The target is Ribonuclease VapC from Halobacteria.

Target sequence: MILDSSYVFDLMDGERTAIDRGRELTDSGEVQWLPTPVVAEVYYGVTHTASEEERRQVQNALLGYPRVDVDEEIARTASRLLADADRDAGENSGVETNDAYIGAVAAILDEPVLTANPGDFETLGVPVGTY

Starting minibinder sequence: SEKLDEAYDKMIKVLKENENTIGYKLIFPFFFKTVKDNLDEDLDELVDEVSEDYDMDEKVARELVEIIREALQ

Predicted structure:
């Protein structure tokens, strides 16, 4: 399972459905992958709104999640997914670059994206998980 | 289940009563299994391990472990 930023924020907000879904993934032995573009979004969010101690707690908690770095293969895949989506939409699909990186991670690992916002990943042609 | 719903409400109340606990919710996906797999361990030892492994305040770790242990019985 590839974690999108919306899922991580819903965990931080204490959303029951997000916690239950994460618990189900742990119990089934599914890996909960954290793409580094998601790390950037979460850290930006907590830097903007949280105390220094709360930021450190988030950093420490996120160490429990295995990372996927954006390498050249993921970057090229993200560009292809976004270009294909824009062509299929006839111009601009409205998908953001960070979502294309997350979608590329999902495509390369052959795993769905866990998100509260399935529309952008569906537009990229990437399978989505719900919660 | 009603037991898990009650445990969740109690856990959130514990976090609201303590400062600087936002990061602790990020570990909840793993935390239930950690407690479930160690139900036969001594409570003080499990609390010490949880507090150390998750960099969690020991009093908070104890309250959360106790809530989950009760719910899993």
């Amino acid at each position: 399972m590839i974690l999108d930023s919306s899922y991580v924020f819903d965990l931080m907000d204490g959303e029951r459905t997000a916690i239950d879904r994460g618990r189900e993934l742990t119990d089934s032995g599914e890996v909960q992958w954290l793409p580094t573009p998601v790390v950037a979004e979460v850290y930006y969010g907590v830097t903007h709104t949280a105390s220094e101690e709360e930021r450190r707690q988030v950093q420490n908690a996120l160490l429990g999640y295995p990372r996927v770095d954006v390498d050249e293969e993921i970057a090229r895949t993200a560009s292809r997914l976004l270009a294909d989506a824009d062509r299929d939409a006839g111009e601009n699909s409205g998908v953001e670059t960070n979502d294309a990186y997350i979608g590329a991670v999902a495509a390369i690992l052959d795993e769905p994206v866990l998100t509260a916002n399935p529309g952008d990943f569906e537009t990229l042609g990437v399978p989505v998980g719900t919660y | 289940s009603e037991k898990l719903d009650e445990a969740y409400d109690k856990m959130i109340k514990v976090l609201k009563e303590n400062e600087n606990t936002i990061g602790y919710k990020l570990i909840f996906p793993f935390f239930f299994k950690t407690v479930k797999d160690n139900l036969d361990e001594d409570l003080d030892e499990l609390v010490d391990e949880v507090s150390e492994d998750y960099d969690m305040d020991e009093k908070v770790a104890r309250e959360l472990v106790e809530i989950i242990r009760e719910a899993l019985q």

Nothing here is measured in a lab: all structures and effects are computed predictions.

## Variant 1: K33H

Problem: What does K33H do in the binder's second helix?

Solution: The predicted effect is neutral, so the starting sequence remains the working design. Histidine rests against target Thr26 as lysine does, and adds a hydrogen bond to target Asp27. Contacts around target Arg16 and Arg23 also shuffle, with no net benefit.

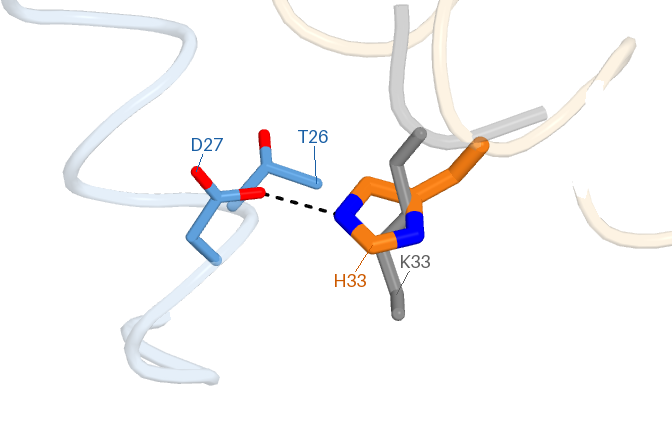
K33H beside target Thr26 and Asp27, with the old side chain gray, the new one orange and target residues blue. The close-ups each come from a single predicted structure, whose polar contacts are dashed; the text follows the consensus of the predictions, so the two can differ.

## Variant 2: N20K

Problem: How does N20K, in the loop between the binder's first two helices, fare?

Solution: It has a negative predicted effect and is dropped. Asparagine lies against target Glu53 and Glu54 and hydrogen-bonds with Glu53 and Gln57, whereas lysine offers only a salt bridge to Glu53. Binder Lys25 also loses its hydrogen bond to the target Met12 backbone. A compact polar fit seems to matter more here than opposite charge.

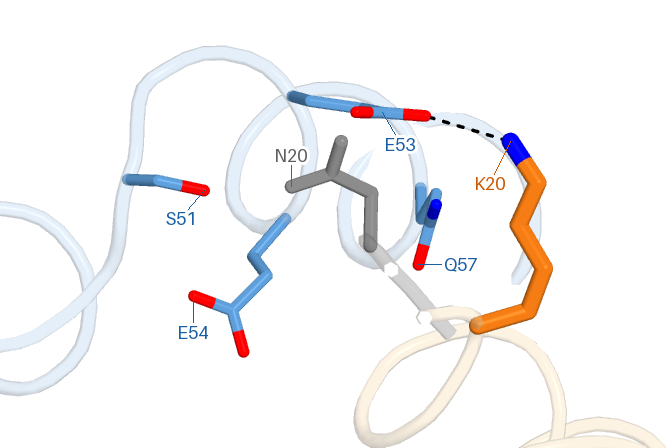
N20K near target Ser51, Glu53, Glu54 and Gln57.

## Variant 3: F31V

Problem: What follows when F31V puts a smaller side chain in the second helix?

Solution: The predicted effect is negative, and binder Phe31 stays. Neither residue touches the target consistently, yet binder Lys25, Leu26 and Pro29 lose contacts with target Gly14, Leu11 and Thr26, respectively, while others form elsewhere. The ring may support the binding helix from within the binder.

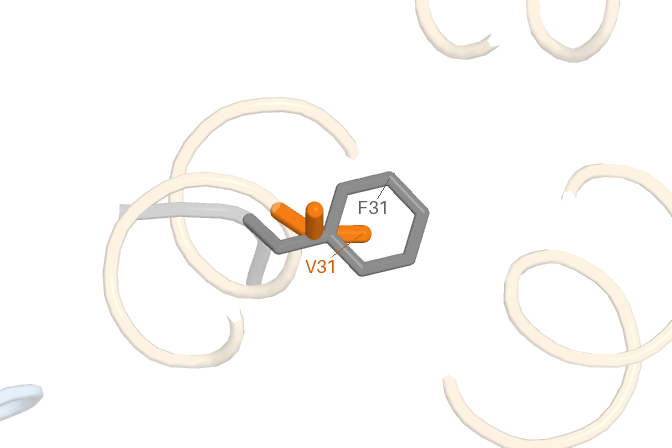
F31V, with no target residue close enough to draw.

## Variant 4: Y8E

Problem: Y8E places an acid in the first helix. What is the result?

Solution: The change is not kept, as its predicted effect is negative. Tyrosine's packing against target Arg16 and Ile19 gives way to salt bridges with Arg16 and Arg23. Glutamate also sits near target Asp20, so repulsion and lost nonpolar contact may outweigh the new charge pairs.

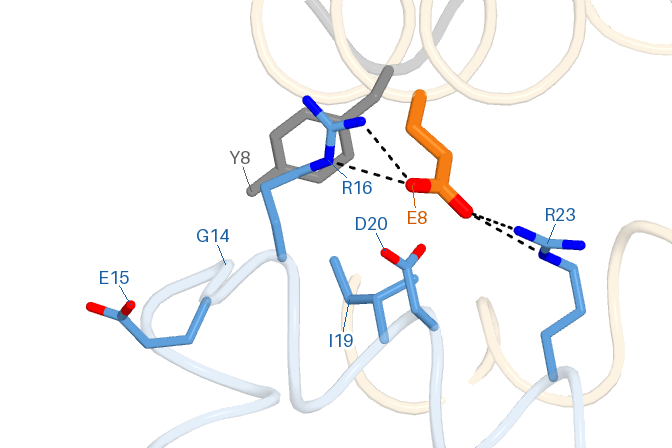
Y8E among target Arg16, Ile19, Asp20 and Arg23.

## Variant 5: F28N

Problem: What happens with F28N, which swaps a second-helix ring for an amide?

Solution: A strongly negative predicted effect rules it out. Binder Phe28 leans on target Ile19, and with asparagine the binder can no longer be placed reliably. A polar amide is probably a poor partner for this hydrophobic spot.

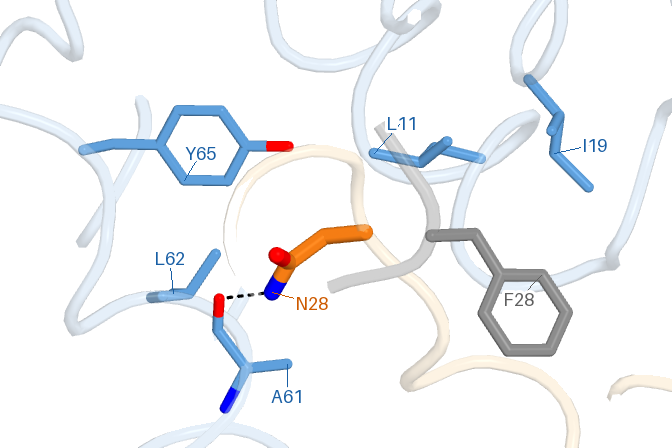
F28N with target Leu11, Ile19, Ala61, Leu62 and Tyr65.

## Variant 6: F28G

Problem: How does F28G compare with the working design?

Solution: Its predicted effect is also strongly negative, so binder Phe28 remains. Glycine has no side chain to offer target Ile19, and no dependable binding arrangement emerges. Both replacements suggest a need for hydrophobic bulk, though glycine may also loosen the helix.

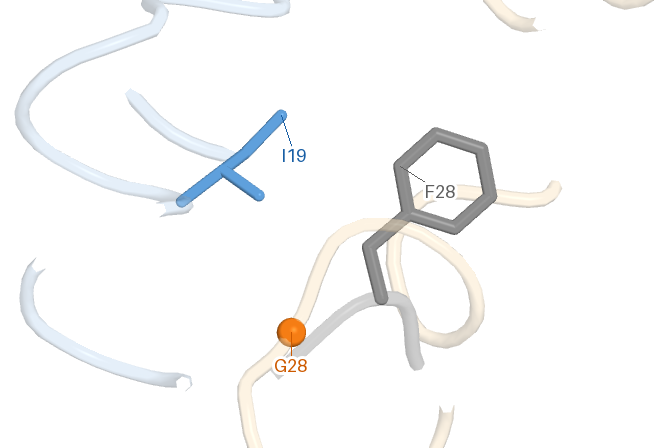
F28G laid onto the working design's pose, beside target Ile19.

## Variant 7: P29M

Problem: What does P29M, one position along, bring?

Solution: The predicted effect is negative by a wide margin, and proline stays. Binder Pro29 nestles against target Leu11 and Gly22, with a backbone hydrogen bond to Thr26. Methionine leaves the binder's placement uncertain, perhaps because a long side chain cannot fit so close to the target helix.

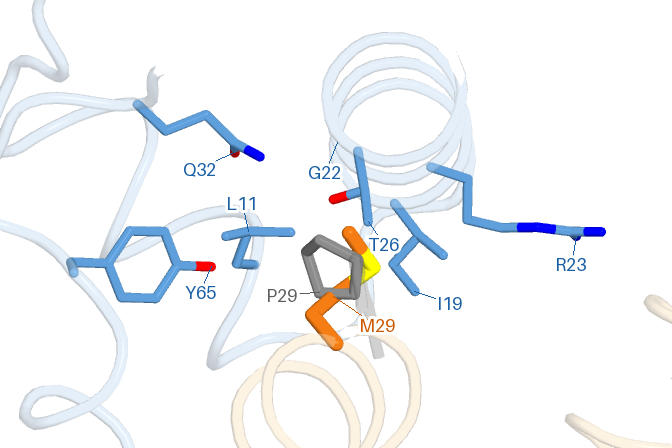
P29M near target Leu11, Gly22, Arg23 and Thr26.

## Variant 8: P29H

Problem: And what of P29H at the same site?

Solution: This change is discarded for a large negative predicted effect. No trustworthy complex forms to replace proline's fit against target Leu11 and Gly22. Since methionine and histidine both fare badly, proline's small size or its shaping of the backbone probably matters.

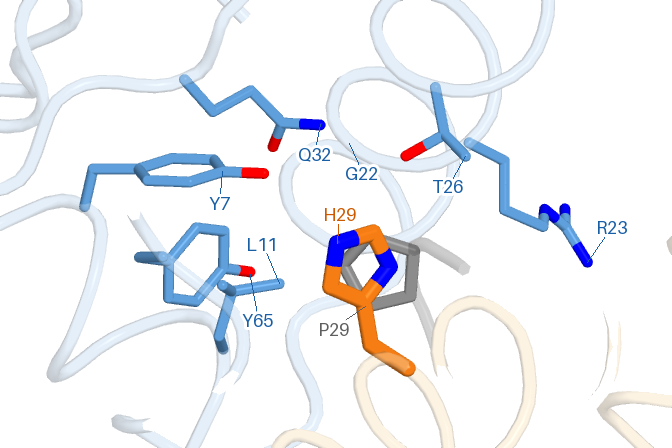
P29H with target Tyr7, Leu11, Gly22 and Thr26.

## Variant 9: Y8V and I22K

Problem: What comes of pairing Y8V in the first helix with I22K early in the second?

Solution: The predicted effect is positive, and both changes enter the working design. Binder Val8 touches target Arg16 and Arg23, where tyrosine touches Arg16 and Ile19. Binder Lys22 keeps isoleucine's packing on target Met12 and Glu54 and adds a backbone hydrogen bond to Glu54, as does binder Thr21. Binder Ile12 now reaches target Ile19. Lysine plausibly suits its acidic surroundings, but neither change can be credited alone.

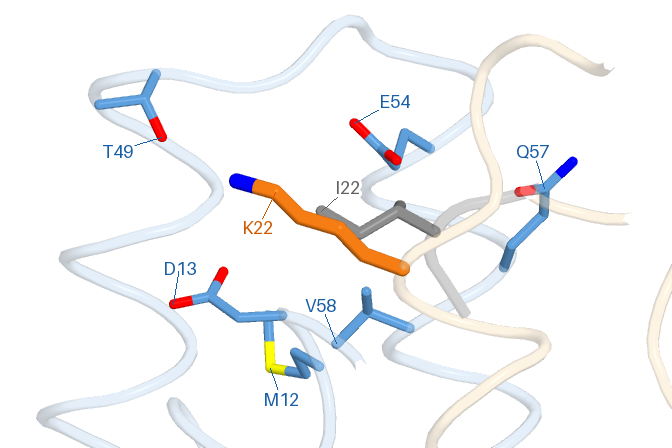
I22K beside target Met12, Asp13 and Glu54.

## Variant 10: I27F

Problem: Does I27F, adding a ring to the second helix, make a difference?

Solution: The predicted effect is neutral, so binder Ile27 is retained. Either side chain rests on target Ala61, and the larger one finds no additional partner.

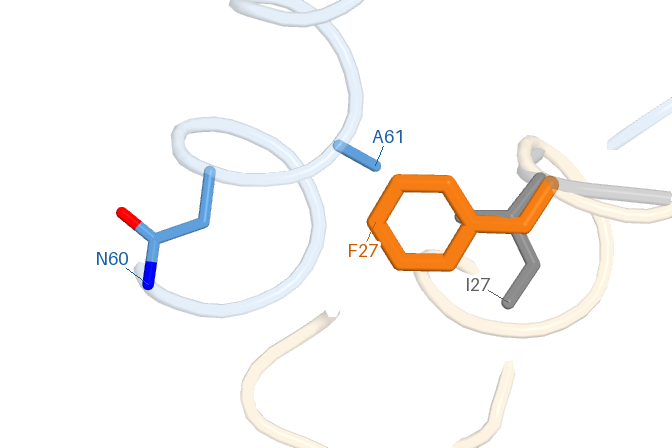
I27F next to target Asn60 and Ala61.

## Variant 11: K25D and F30W

Problem: How do K25D and F30W, both in the second helix, fare together?

Solution: Their predicted effect is strongly negative, and neither is kept. Aspartate gives up lysine's contacts with target Met12 and Gly14, possibly repelled by nearby Asp13. Tryptophan keeps phenylalanine's contacts with target Thr26, Gln32 and Tyr65 and hydrogen-bonds to the Gly64 backbone. The binder also sits differently, and the blame cannot be divided between the changes.

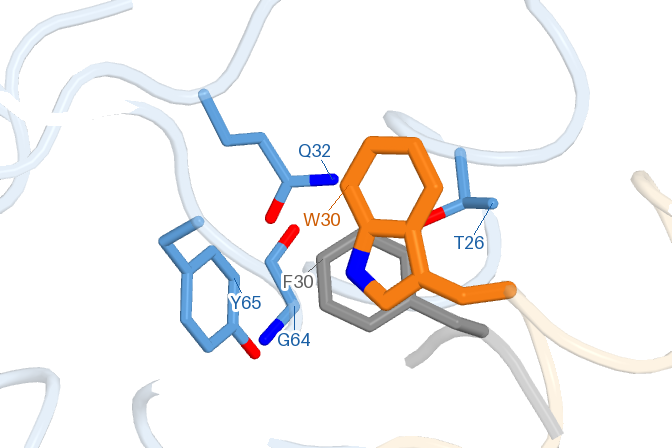
F30W among target Thr26, Gln32, Gly64 and Tyr65.

## Variant 12: E17S

Problem: What happens when E17S removes a charge from the first helix?

Solution: A positive predicted effect brings it into the working design. Neither residue has a lasting target contact. Binder Ile12 and Lys16 gain contacts with target Arg16 and Gly14, respectively, binder Pro29 trades target Leu11 and Thr26 for Arg23, and binder Tyr24 loses a hydrogen bond to target Gln57. These mixed shifts do not clearly explain the gain.

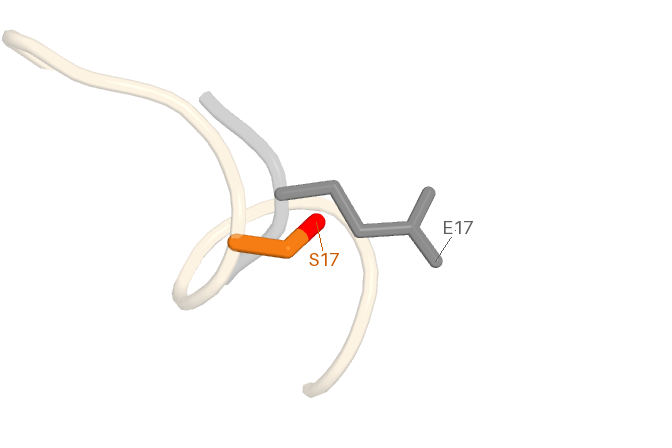
E17S, with no target residue near enough to show.

## Variant 13: V8A

Problem: What does V8A do in the first helix?

Solution: The predicted effect is sharply negative, so valine stays. Alanine still touches target Arg16 but no longer reaches Arg23. Binder Asp5 pairs with that arginine while approaching the like charge of target Asp20. Valine's extra bulk may be needed to span the two arginines.

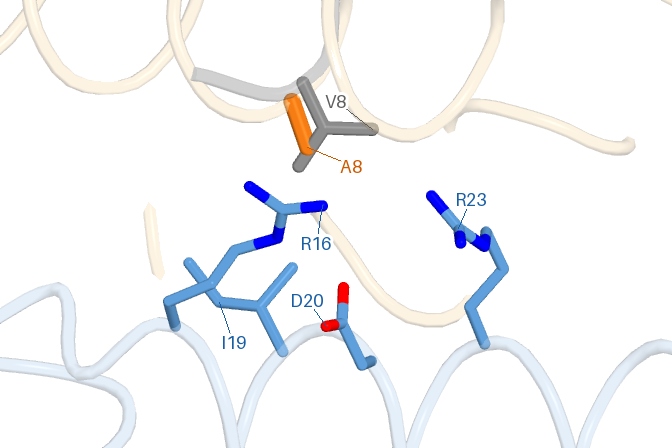
V8A facing target Arg16, Ile19, Asp20 and Arg23.

## Variant 14: T21I and F30Y

Problem: What results from combining T21I and F30Y in the second helix?

Solution: The pair is set aside with a large negative predicted effect. Isoleucine loses threonine's backbone hydrogen bond to target Glu54 and only grazes Gln57. Tyrosine hydrogen-bonds to the target Ala61 backbone and lies against Gly64 and Tyr65, but abandons phenylalanine's contacts with Thr26 and Gln32. Either change could be responsible.

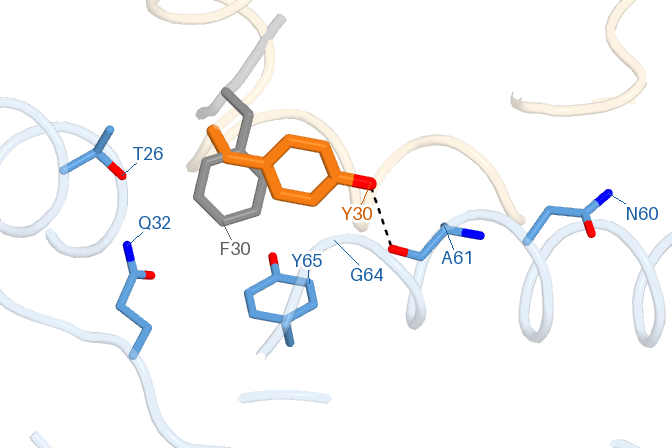
F30Y with target Thr26, Gln32, Ala61, Gly64 and Tyr65.

## Variant 15: I27D

Problem: How does the second helix respond to I27D?

Solution: The predicted effect is strongly negative, leaving the working design as it is. Isoleucine covers target Ala61, while aspartate yields no reliable placement. Given that phenylalanine is tolerated, the site seems to need nonpolar character more than an exact shape.

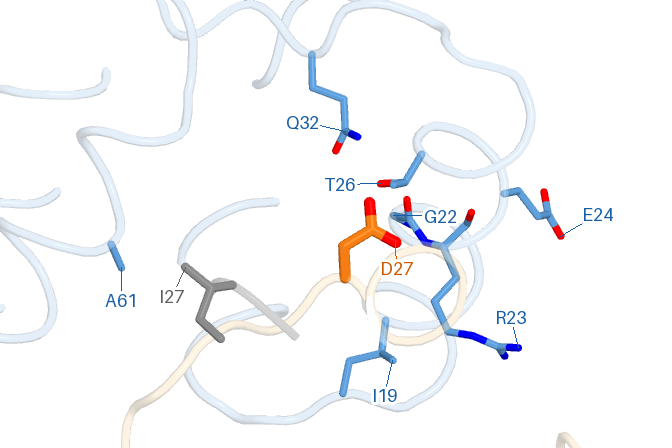
I27D laid onto the working design's pose, with target residues including Thr26, Gln32 and Ala61.

## Variant 16: K25F

Problem: K25F exchanges a second-helix charge for a ring. What follows?

Solution: The predicted effect is positive, and the change is carried forward. Phenylalanine keeps lysine's contacts with target Met12 and Gly14 and extends to Asp13 and Ile19. Broader coverage of this partly hydrophobic patch apparently outweighs losses elsewhere, including binder Asn20's backbone hydrogen bond to target Gln57.

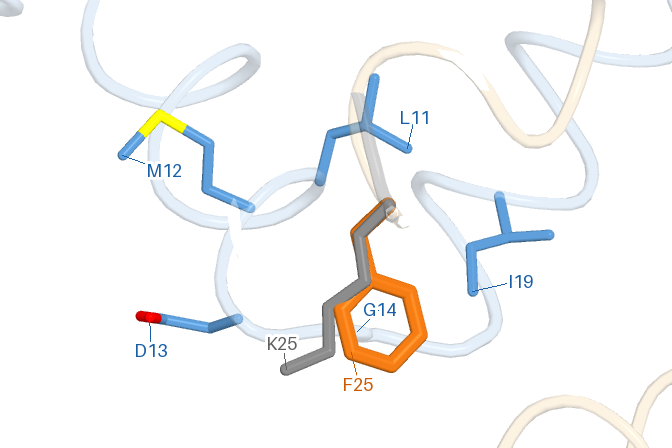
K25F against target Leu11, Met12, Asp13, Gly14 and Ile19.

## Variant 17: F25W

Problem: What does the larger ring of F25W do there?

Solution: Its predicted effect is negative, so phenylalanine remains. Tryptophan still meets target Met12, Gly14 and Ile19 but misses Asp13. Binder Leu26 loses target Leu11, and binder Lys36 loses its salt bridge to target Asp27. The added bulk may nudge the helix out of position.

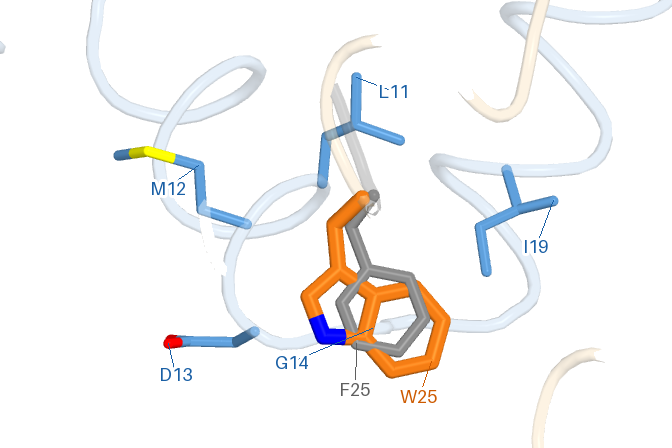
F25W beside target Leu11, Met12, Asp13, Gly14 and Ile19.

## The resulting design

The best design carries Y8V, E17S, I22K and K25F, with a large positive predicted effect relative to the start and a confidently modelled interface.

Final sequence: SEKLDEAVDKMIKVLKSNENTKGYFLIFPFFFKTVKDNLDEDLDELVDEVSEDYDMDEKVARELVEIIREALQ

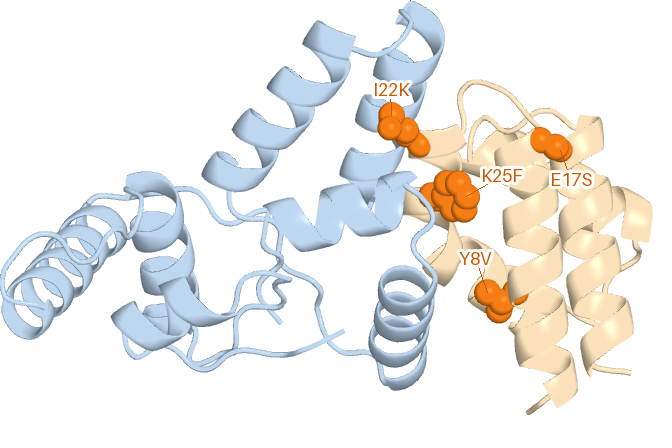
The whole final complex, with the target pale blue, the binder pale orange and the changed side chains as orange spheres.

## What this target wants

The predictions favor a largely hydrophobic face on the binder's second helix. Binder Leu26 sits among target Leu11, Met12, Val58, Ala61 and Leu62. Around it, the preferred residues are phenylalanine at 25, a nonpolar side chain at 27, phenylalanine at 28 and proline at 29. Binder Phe31 seems to help indirectly, and Phe30 looks worth keeping, although it is only replaced in paired changes.

At the edges, the predictions favor binder Val8 across target Arg16 and Arg23, and binder Asn20, Thr21 and Lys22 along the acidic patch of target Glu53 and Glu54. Serine is preferred to glutamate at binder position 17, without steady contact.

They disfavor acids at binder positions 8 and 27, and possibly 25, as well as alanine at 8, small residues at 28 and tryptophan in place of Phe25. Trading close packing for a new salt bridge, as at positions 8 and 20, is also predicted to cost more than it gains.